# Mutating a minibinder against a Streptomyces MoaD/ThiS family protein

The target is a MoaD/ThiS family protein from Streptomyces.

Target sequence: MARVRIIVYPLTGGGGRRVRANGEILGRARSLGELLEFLRRAGLDPEDVDLRDPELFEWRGGGPDLWE

Starting binder sequence: SSEKLRKKVDLIADSILGVVQEYGAQGNYAEVYKEVFEDLAQLPEYAGRMFNTFKEVFGTVDYKKDPEKFKEELRERFLKVIQ

The predicted pose of the binder on its target:
Amino acid sequence: MARVRIIVYPLTGGGGRRVRANGEILGRARSLGELLEFLRRAGLDPEDVDLRDPELFEWRGGGPDLWE
Amino acid sequence: SSEKLRKKVDLIADSILGVVQEYGAQGNYAEVYKEVFEDLAQLPEYAGRMFNTFKEVFGTVDYKKDPEKFKEELRERFLKVIQ
């Protein structure tokens, strides 16, 4: 597996959570589904992604269950 | 291409709005500047000018009052920098 680090930022007043992969901004996700779509577009197979893997994901201000 | 660069500017402007909404409201300007510079480092040949542009917009447009105006002002000025 390529070494990819994904940072999911806290919810903001503008809504959603910013998502960065290996330094590149992917966008603002408003749901887990949107996050997975960002990752798919970035070349990651969502079926191979473990959302709770600390070597892959850094969750800031809340885990994968917090979107609102 | 020019279109890819413009799309990246759009994403950076939106990301910077998120940075100032999160850390600027807390008065944590050190973190604002750090995160903004990390965003701008994606375009290293423009980063210095874009950072100065960010500081001007951050000082003149109230992101709390009109967040969309803040983002659009950044985007428009950033597009001029990369021309």

Every structure and outcome here is computed, and none comes from a binding measurement.

## Trial 1: p.Leu11Met/p.Tyr23Ala/p.Glu38Lys

What does p.Leu11Met/p.Tyr23Ala/p.Glu38Lys do to the starting binder?

It is predicted to impair binding. The original residues make only glancing contacts: Leu11 and Tyr23 in helix 1 with target Ile25/Leu26 and Arg18 respectively, and Glu38 in helix 2 with target Arg20. The variant cannot be placed reliably on the target. Lysine may repel Arg20, but its effect is not isolated.

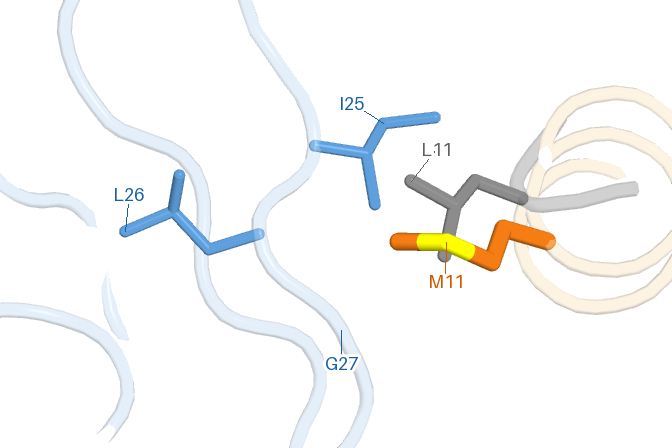
The p.Leu11Met site, with the old side chain gray, the new one orange, and target Ile25, Leu26 and Gly27 blue. Here and below, any dashes link polar atoms that lie close in one sampled model; only those that persist from model to model count as bonds in the text.

## Trial 2: p.Ile12Leu

Does p.Ile12Leu, in helix 1, make a difference?

Predicted binding is essentially unchanged, and the starting design remains the current lead. Neither isomer keeps a steady contact with the target. Binder Glu35 loses its hydrogen bond to target Tyr9 and its salt bridge to Arg20, which suggests that these links are dispensable.

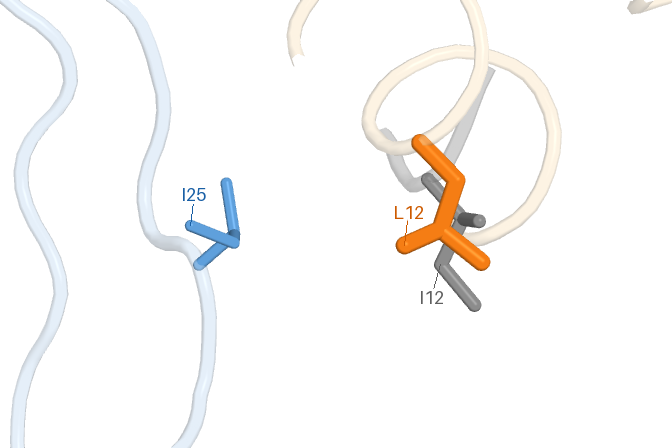
The p.Ile12Leu site with target Ile25.

## Trial 3: p.Lys8Met/p.Glu38Asp/p.Asp39Met

How does p.Lys8Met/p.Glu38Asp/p.Asp39Met fare?

The calculation disfavors it. In the current lead, Lys8 in helix 1 and Glu38 only brush the target, whereas loop residue Asp39 forms a salt bridge with target Arg20 and rests against Ile25. No dependable bound structure emerges for the variant. Methionine cannot form that bridge, a plausible contributor to the loss.

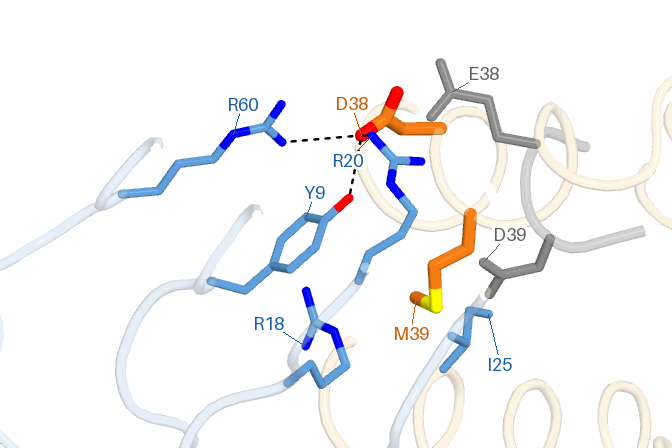
The p.Glu38Asp/p.Asp39Met sites with target Tyr9, Arg18, Arg20, Ile25 and Arg60.

## Trial 4: p.Val19Ile/p.Glu22Gly/p.Gln42Phe

What follows from p.Val19Ile/p.Glu22Gly/p.Gln42Phe?

Predicted binding is reduced. In helix 1 of the current lead, Val19 grazes target Arg18, while Glu22 pairs with that arginine and packs against Pro10. The binder's loop residue Gln42 lies on target Ile25. The variant's placement is uncertain. Glycine removes a charge and tends to loosen helices, though the other mutations may also matter.

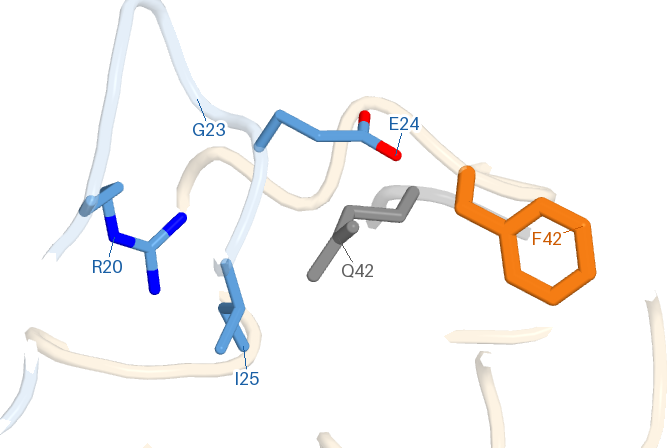
The p.Gln42Phe site with target Arg20, Gly23, Glu24 and Ile25.

## Trial 5: p.Asp14Gln/p.Glu35Tyr/p.Glu38Lys

What happens when p.Asp14Gln/p.Glu35Tyr/p.Glu38Lys replaces three acidic residues?

The result is a predicted loss. Beforehand, Asp14 in helix 1 holds target Arg28 through a salt bridge and a backbone hydrogen bond. Glu35 in helix 2 bonds to target Tyr9 and pairs with Arg20 and Arg60. The variant has no trustworthy binding mode, perhaps because losing three acids and adding a lysine suits this arginine-rich surface poorly.

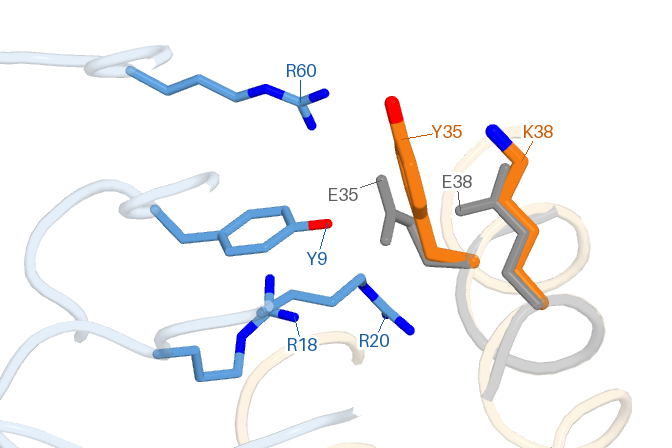
The p.Glu35Tyr/p.Glu38Lys sites, overlaid on the earlier design's pose, with target Tyr9, Arg18, Arg20 and Arg60.

## Trial 6: p.Gly18Pro/p.Gln21Pro/p.Glu22Arg

What is the effect of p.Gly18Pro/p.Gln21Pro/p.Glu22Arg, all in helix 1?

The set is predicted to diminish binding. Binder Gly18 and Gln21 originally skim the target around Thr12 and Arg28, and the new contacts cannot be assigned with confidence. Two prolines could distort the helix, and Arg22 puts a like charge where glutamate pairs with target Arg18.

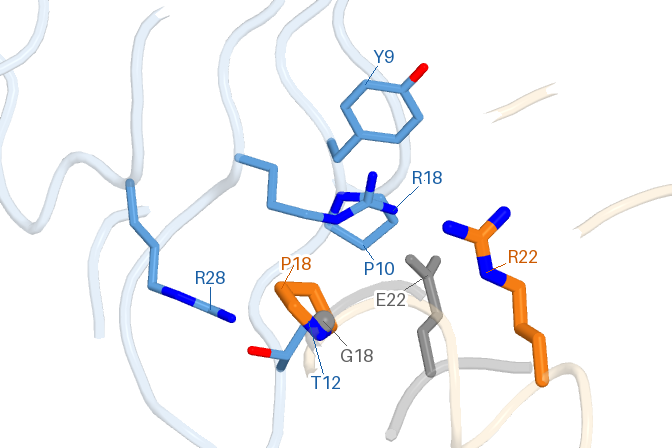
The p.Gly18Pro/p.Glu22Arg sites, overlaid on the earlier design's pose, with target Pro10, Thr12, Arg18 and Arg28.

## Trial 7: p.Asp39Glu

How does p.Asp39Glu, which lengthens an acidic side chain, affect the design?

Predicted binding is reduced. Binder Asp39 contacts target Arg20 and Ile25, but with glutamate no convincing complex emerges. Since the charge is the same, this loop position seems to depend on aspartate's shorter reach or its backbone preferences.

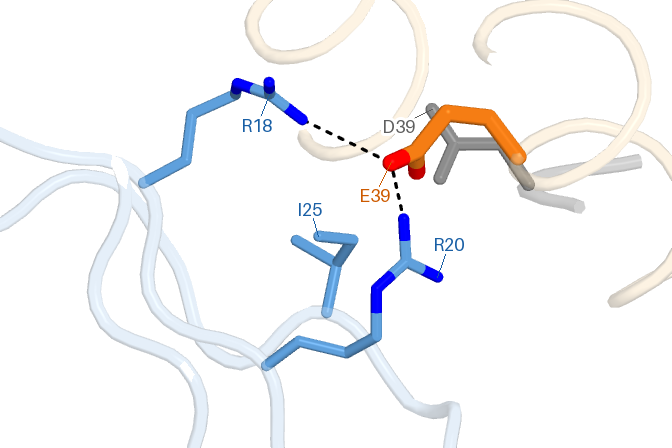
The p.Asp39Glu site with target Arg18, Arg20 and Ile25.

## Trial 8: p.Ser15His/p.Val19Thr/p.Gln42Asn

What comes of p.Ser15His/p.Val19Thr/p.Gln42Asn?

It brings a large predicted gain and becomes the current lead. In helix 1, Ser15 packs only against target Ile25, whereas His15 also reaches Tyr9 and Arg18 and makes a backbone hydrogen bond with the latter. Thr19, similar in size to valine but carrying a hydroxyl, turns a faint contact with target Arg18 into a hydrogen bond. Asn42 keeps the packing on target Ile25, adds Glu24, and bonds to the backbone of Gly23 and Ile25.

Elsewhere, binder Lys8 gains a bond to the backbone of target Ile25. Binder Asp14 loses its backbone bond with target Arg28, and Glu35 its links to target Tyr9 and Arg20. The new packing and hydrogen bonds plausibly outweigh these losses, but no single mutation can take the credit.

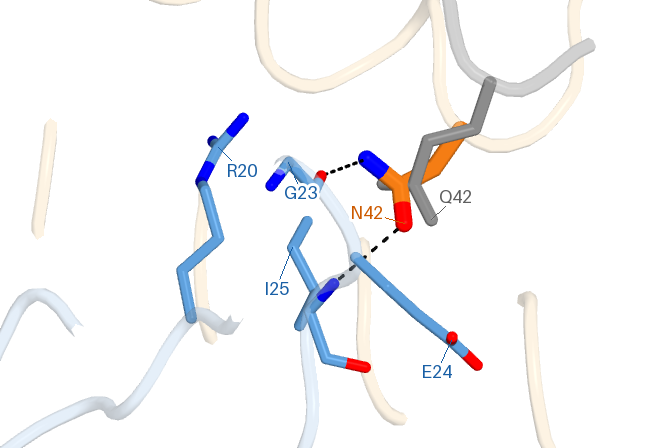
The p.Gln42Asn site with target Arg20, Gly23, Glu24 and Ile25.

## Trial 9: p.Asp14Glu

How does the current lead respond to p.Asp14Glu?

Predicted binding is sharply reduced. Binder Asp14 forms a salt bridge with target Arg28, while the glutamate variant finds no reliable placement. Negative charge alone is apparently not enough, and the extra methylene may misposition the carboxylate.

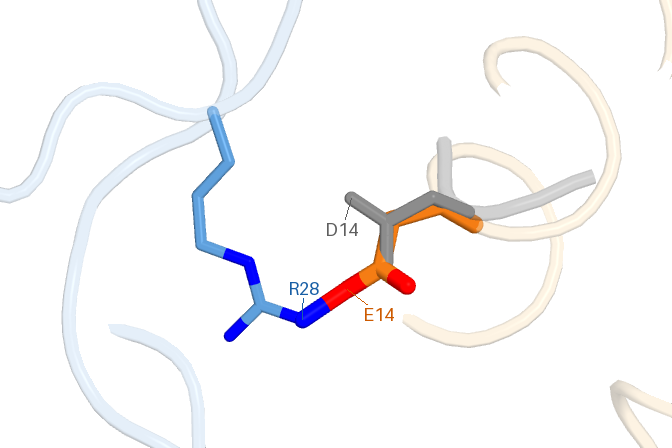
The p.Asp14Glu site with target Arg28.

## Trial 10: p.Asp14Leu/p.His15Phe/p.Tyr23Arg

Where does p.Asp14Leu/p.His15Phe/p.Tyr23Arg take the design?

It is strongly disfavored by the calculation. Leu14 lies against target Arg28 without the salt bridge. Phe15 keeps histidine's contacts and spreads onto target Val19, Arg20 and Gly27. Arg23 brings a positive charge near target Arg60, which tyrosine only grazes. Binder Lys8 and Asn42 also lose their bonds to the backbone of target Ile25. The broader packing seemingly cannot offset poorer charge matching and lost hydrogen bonds.

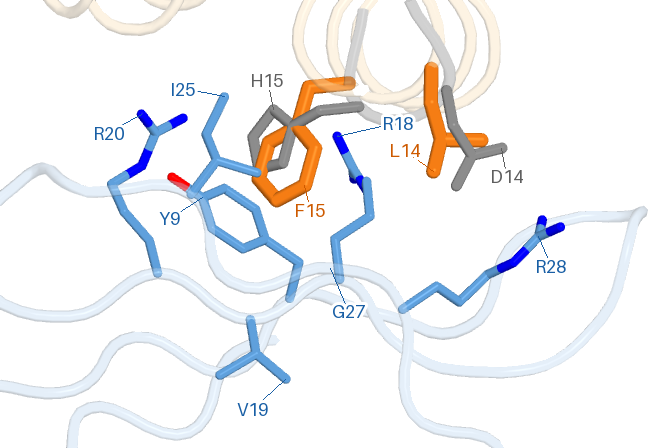
The p.Asp14Leu/p.His15Phe sites with target Tyr9, Arg18, Val19, Arg20, Ile25, Gly27 and Arg28.

## Trial 11: p.Leu11Ile/p.Thr19Glu/p.Asp39Lys

What is expected of p.Leu11Ile/p.Thr19Glu/p.Asp39Lys?

It gives a large predicted loss. In the current lead, Leu11 touches the target lightly, Thr19 bonds to target Arg18, and Asp39 pairs with target Arg20. The variant's contacts are unresolved. Charge reversal beside Arg20 is a likely factor, although the other two mutations may contribute.

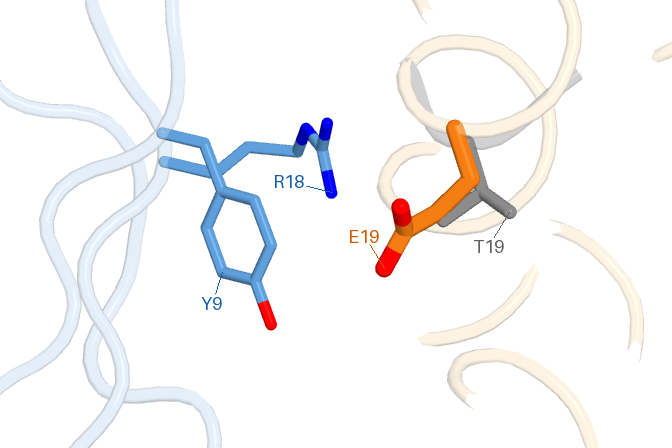
The p.Thr19Glu site with target Tyr9 and Arg18.

## Trial 12: p.Gly18Ile

What does adding a side chain with p.Gly18Ile do?

It is predicted to impair binding. Isoleucine packs against target Arg18, which glycine scarcely reaches, and binder Glu35 gains hydrogen bonds with target Tyr9 and Arg20. However, binder His15 trades its backbone bond with Arg18 for a different hydrogen bond, and Lys8 loses its links to target Glu24 and Ile25. The bulk may shift the fit, but these mixed changes give no clear explanation.

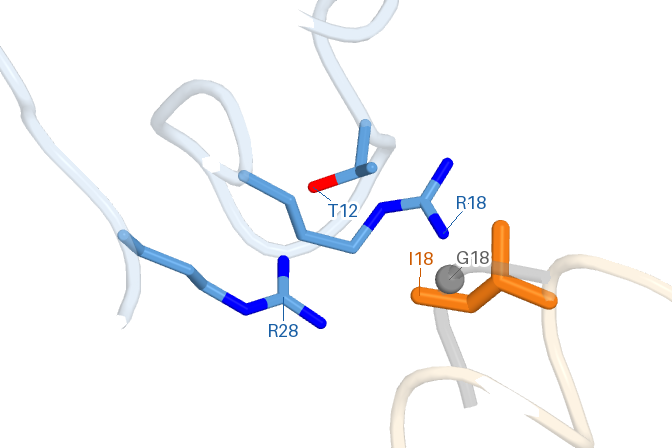
The p.Gly18Ile site with target Thr12, Arg18 and Arg28.

## Trial 13: p.His15Asp/p.Glu22Gln/p.Leu40Val

How does p.His15Asp/p.Glu22Gln/p.Leu40Val compare with the current lead?

Predicted binding is reduced. Asp15 gains salt bridges with target Arg18 and Arg20 but lacks histidine's Tyr9 packing and backbone bond. Gln22 stays on target Pro10, with a hydrogen bond to Arg18 replacing the salt bridge. In the binder's loop, Val40 adds only faint contacts where leucine has no steady ones. The ring at 15 or the charge at 22 may be worth more than the new ion pairs.

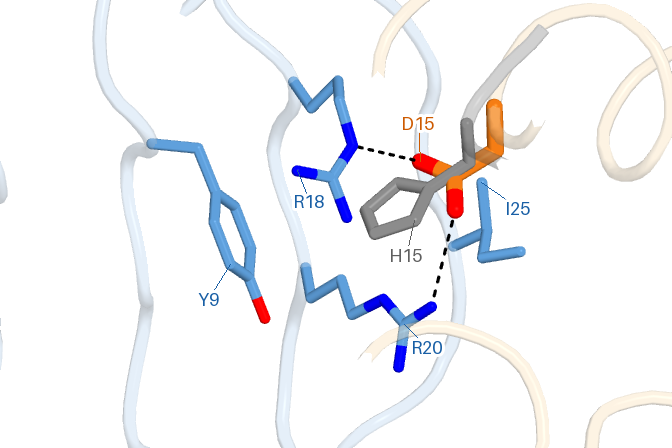
The p.His15Asp site with target Tyr9, Arg18, Arg20 and Ile25.

## Trial 14: p.Ile12Val/p.Asp14Tyr/p.Gly18Tyr

What results from p.Ile12Val/p.Asp14Tyr/p.Gly18Tyr?

It is predicted to diminish binding greatly. Binder Ile12 and Gly18 have only marginal contacts beforehand, while Asp14 pairs with target Arg28. No bound arrangement is modelled with confidence afterward. Losing that pair and crowding two large rings onto one helix face could both contribute.

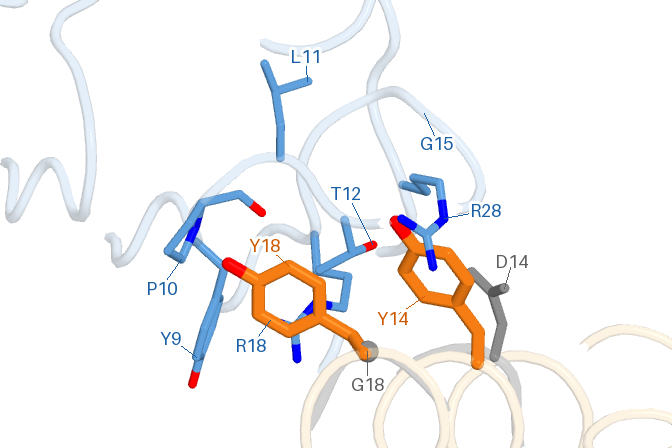
The p.Asp14Tyr/p.Gly18Tyr sites, overlaid on the earlier design's pose, with target residues including Tyr9, Thr12, Arg18 and Arg28.

## Trial 15: p.Ala25Pro

What does p.Ala25Pro do in a binder loop?

It is predicted to improve binding, and the variant becomes the current lead. Neither alanine nor proline steadily contacts the target. Elsewhere, binder Leu11 settles on target Leu26, and Glu35 gains a hydrogen bond to target Tyr9 and a backbone bond with Arg20. Binder Lys8 loses its links to target Glu24 and Ile25, and Asn42 its bond to target Gly23. Proline may stiffen the loop, but the contacts alone do not explain the gain.

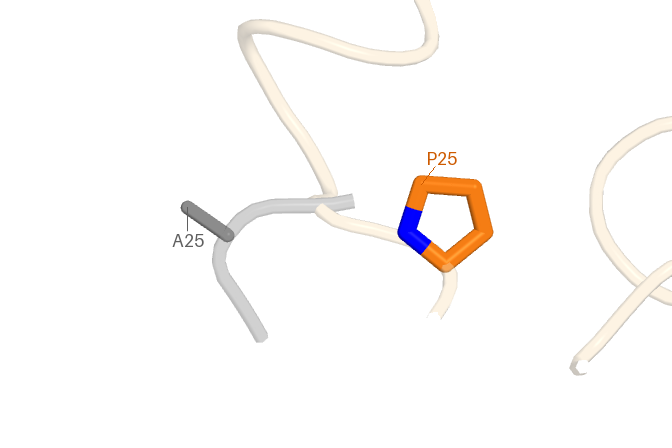
The p.Ala25Pro site, with the old binder overlaid on the new pose and no target residue near enough to draw.

## Trial 16: p.Asn42Leu

How does p.Asn42Leu, a nonpolar replacement of similar size, fare?

The calculation disfavors it. Binder Asn42 lies against target Glu24 and Ile25 and bonds to the Ile25 backbone, whereas leucine keeps only the Glu24 contact. Binder His15 also loses its packing on target Arg18, and Val36 its backbone bond with target Arg20. The position appears to suit a short amide that can engage the target's backbone.

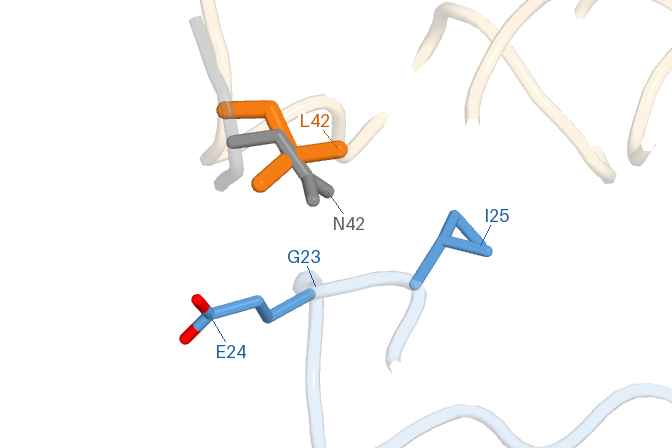
The p.Asn42Leu site with target Gly23, Glu24 and Ile25.

## Trial 17: p.Ile12Arg/p.Glu35Asp/p.Asn42Phe

What happens with p.Ile12Arg/p.Glu35Asp/p.Asn42Phe?

The outcome is a predicted loss. Arg12 packs against target Ile25, which isoleucine only brushes, but neither Asp35 nor Phe42 holds a steady contact. Glutamate's links to target Tyr9, Arg20 and Arg60 disappear, as do asparagine's to Glu24 and Ile25. Binder Val36 and Ala41 lose backbone bonds too. Aspartate may be too short here, and phenylalanine cannot replace an amide's hydrogen bonding.

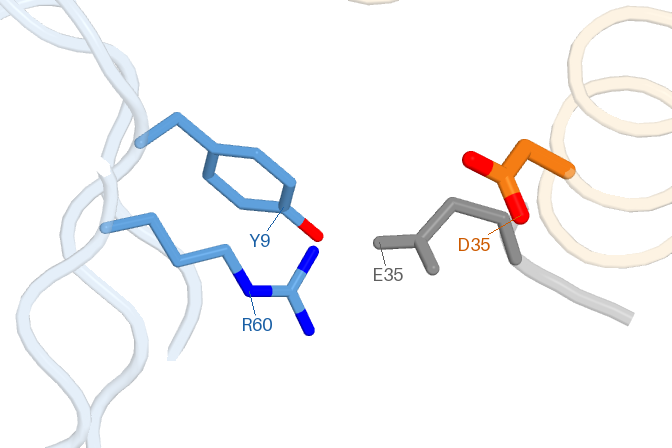
The p.Glu35Asp site with target Tyr9 and Arg60.

## What this target wants from a binder

The best design overall carries p.Ser15His/p.Val19Thr/p.Ala25Pro/p.Gln42Asn, from trials 8 and 15. Its predicted binding is greatly improved over the start, and its interface is modelled with confidence.

Final binder sequence: SSEKLRKKVDLIADHILGTVQEYGPQGNYAEVYKEVFEDLANLPEYAGRMFNTFKEVFGTVDYKKDPEKFKEELRERFLKVIQ

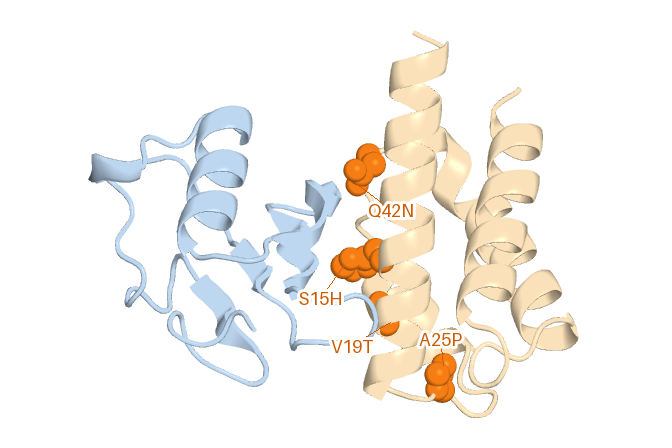
The whole final complex, with the target pale blue, the binder pale orange and the side chains that differ from the start as orange spheres.

The predictions favor acids of the appropriate length facing the target's arginines: binder Asp14 for Arg28, Glu22 for Arg18, and Glu35 for Arg60, with a further bond to Tyr9. They also favor keeping binder Asp39, although it is not among the final design's main contacts. At positions 14 and 39, even glutamate is disfavored.

Around target Tyr9 and Arg18, the favored binder offers the polar ring of His15 and the hydroxyl of Thr19, both tested only in combination with other mutations. Along target Gly23 to Leu26, it uses the backbone of Ala41, the short amide of Asn42 and the nonpolar side chain of Leu11. Binder Val36 adds a backbone bond with target Arg20, and Pro25 is favored without direct contact.

The calculations argue against leucine at binder position 42 and isoleucine at 18. With less certainty, because these mutations come in combinations, they also discourage positive charges near the target's arginines, prolines within helix 1, and trading salt bridges or hydrogen bonds for hydrophobic bulk.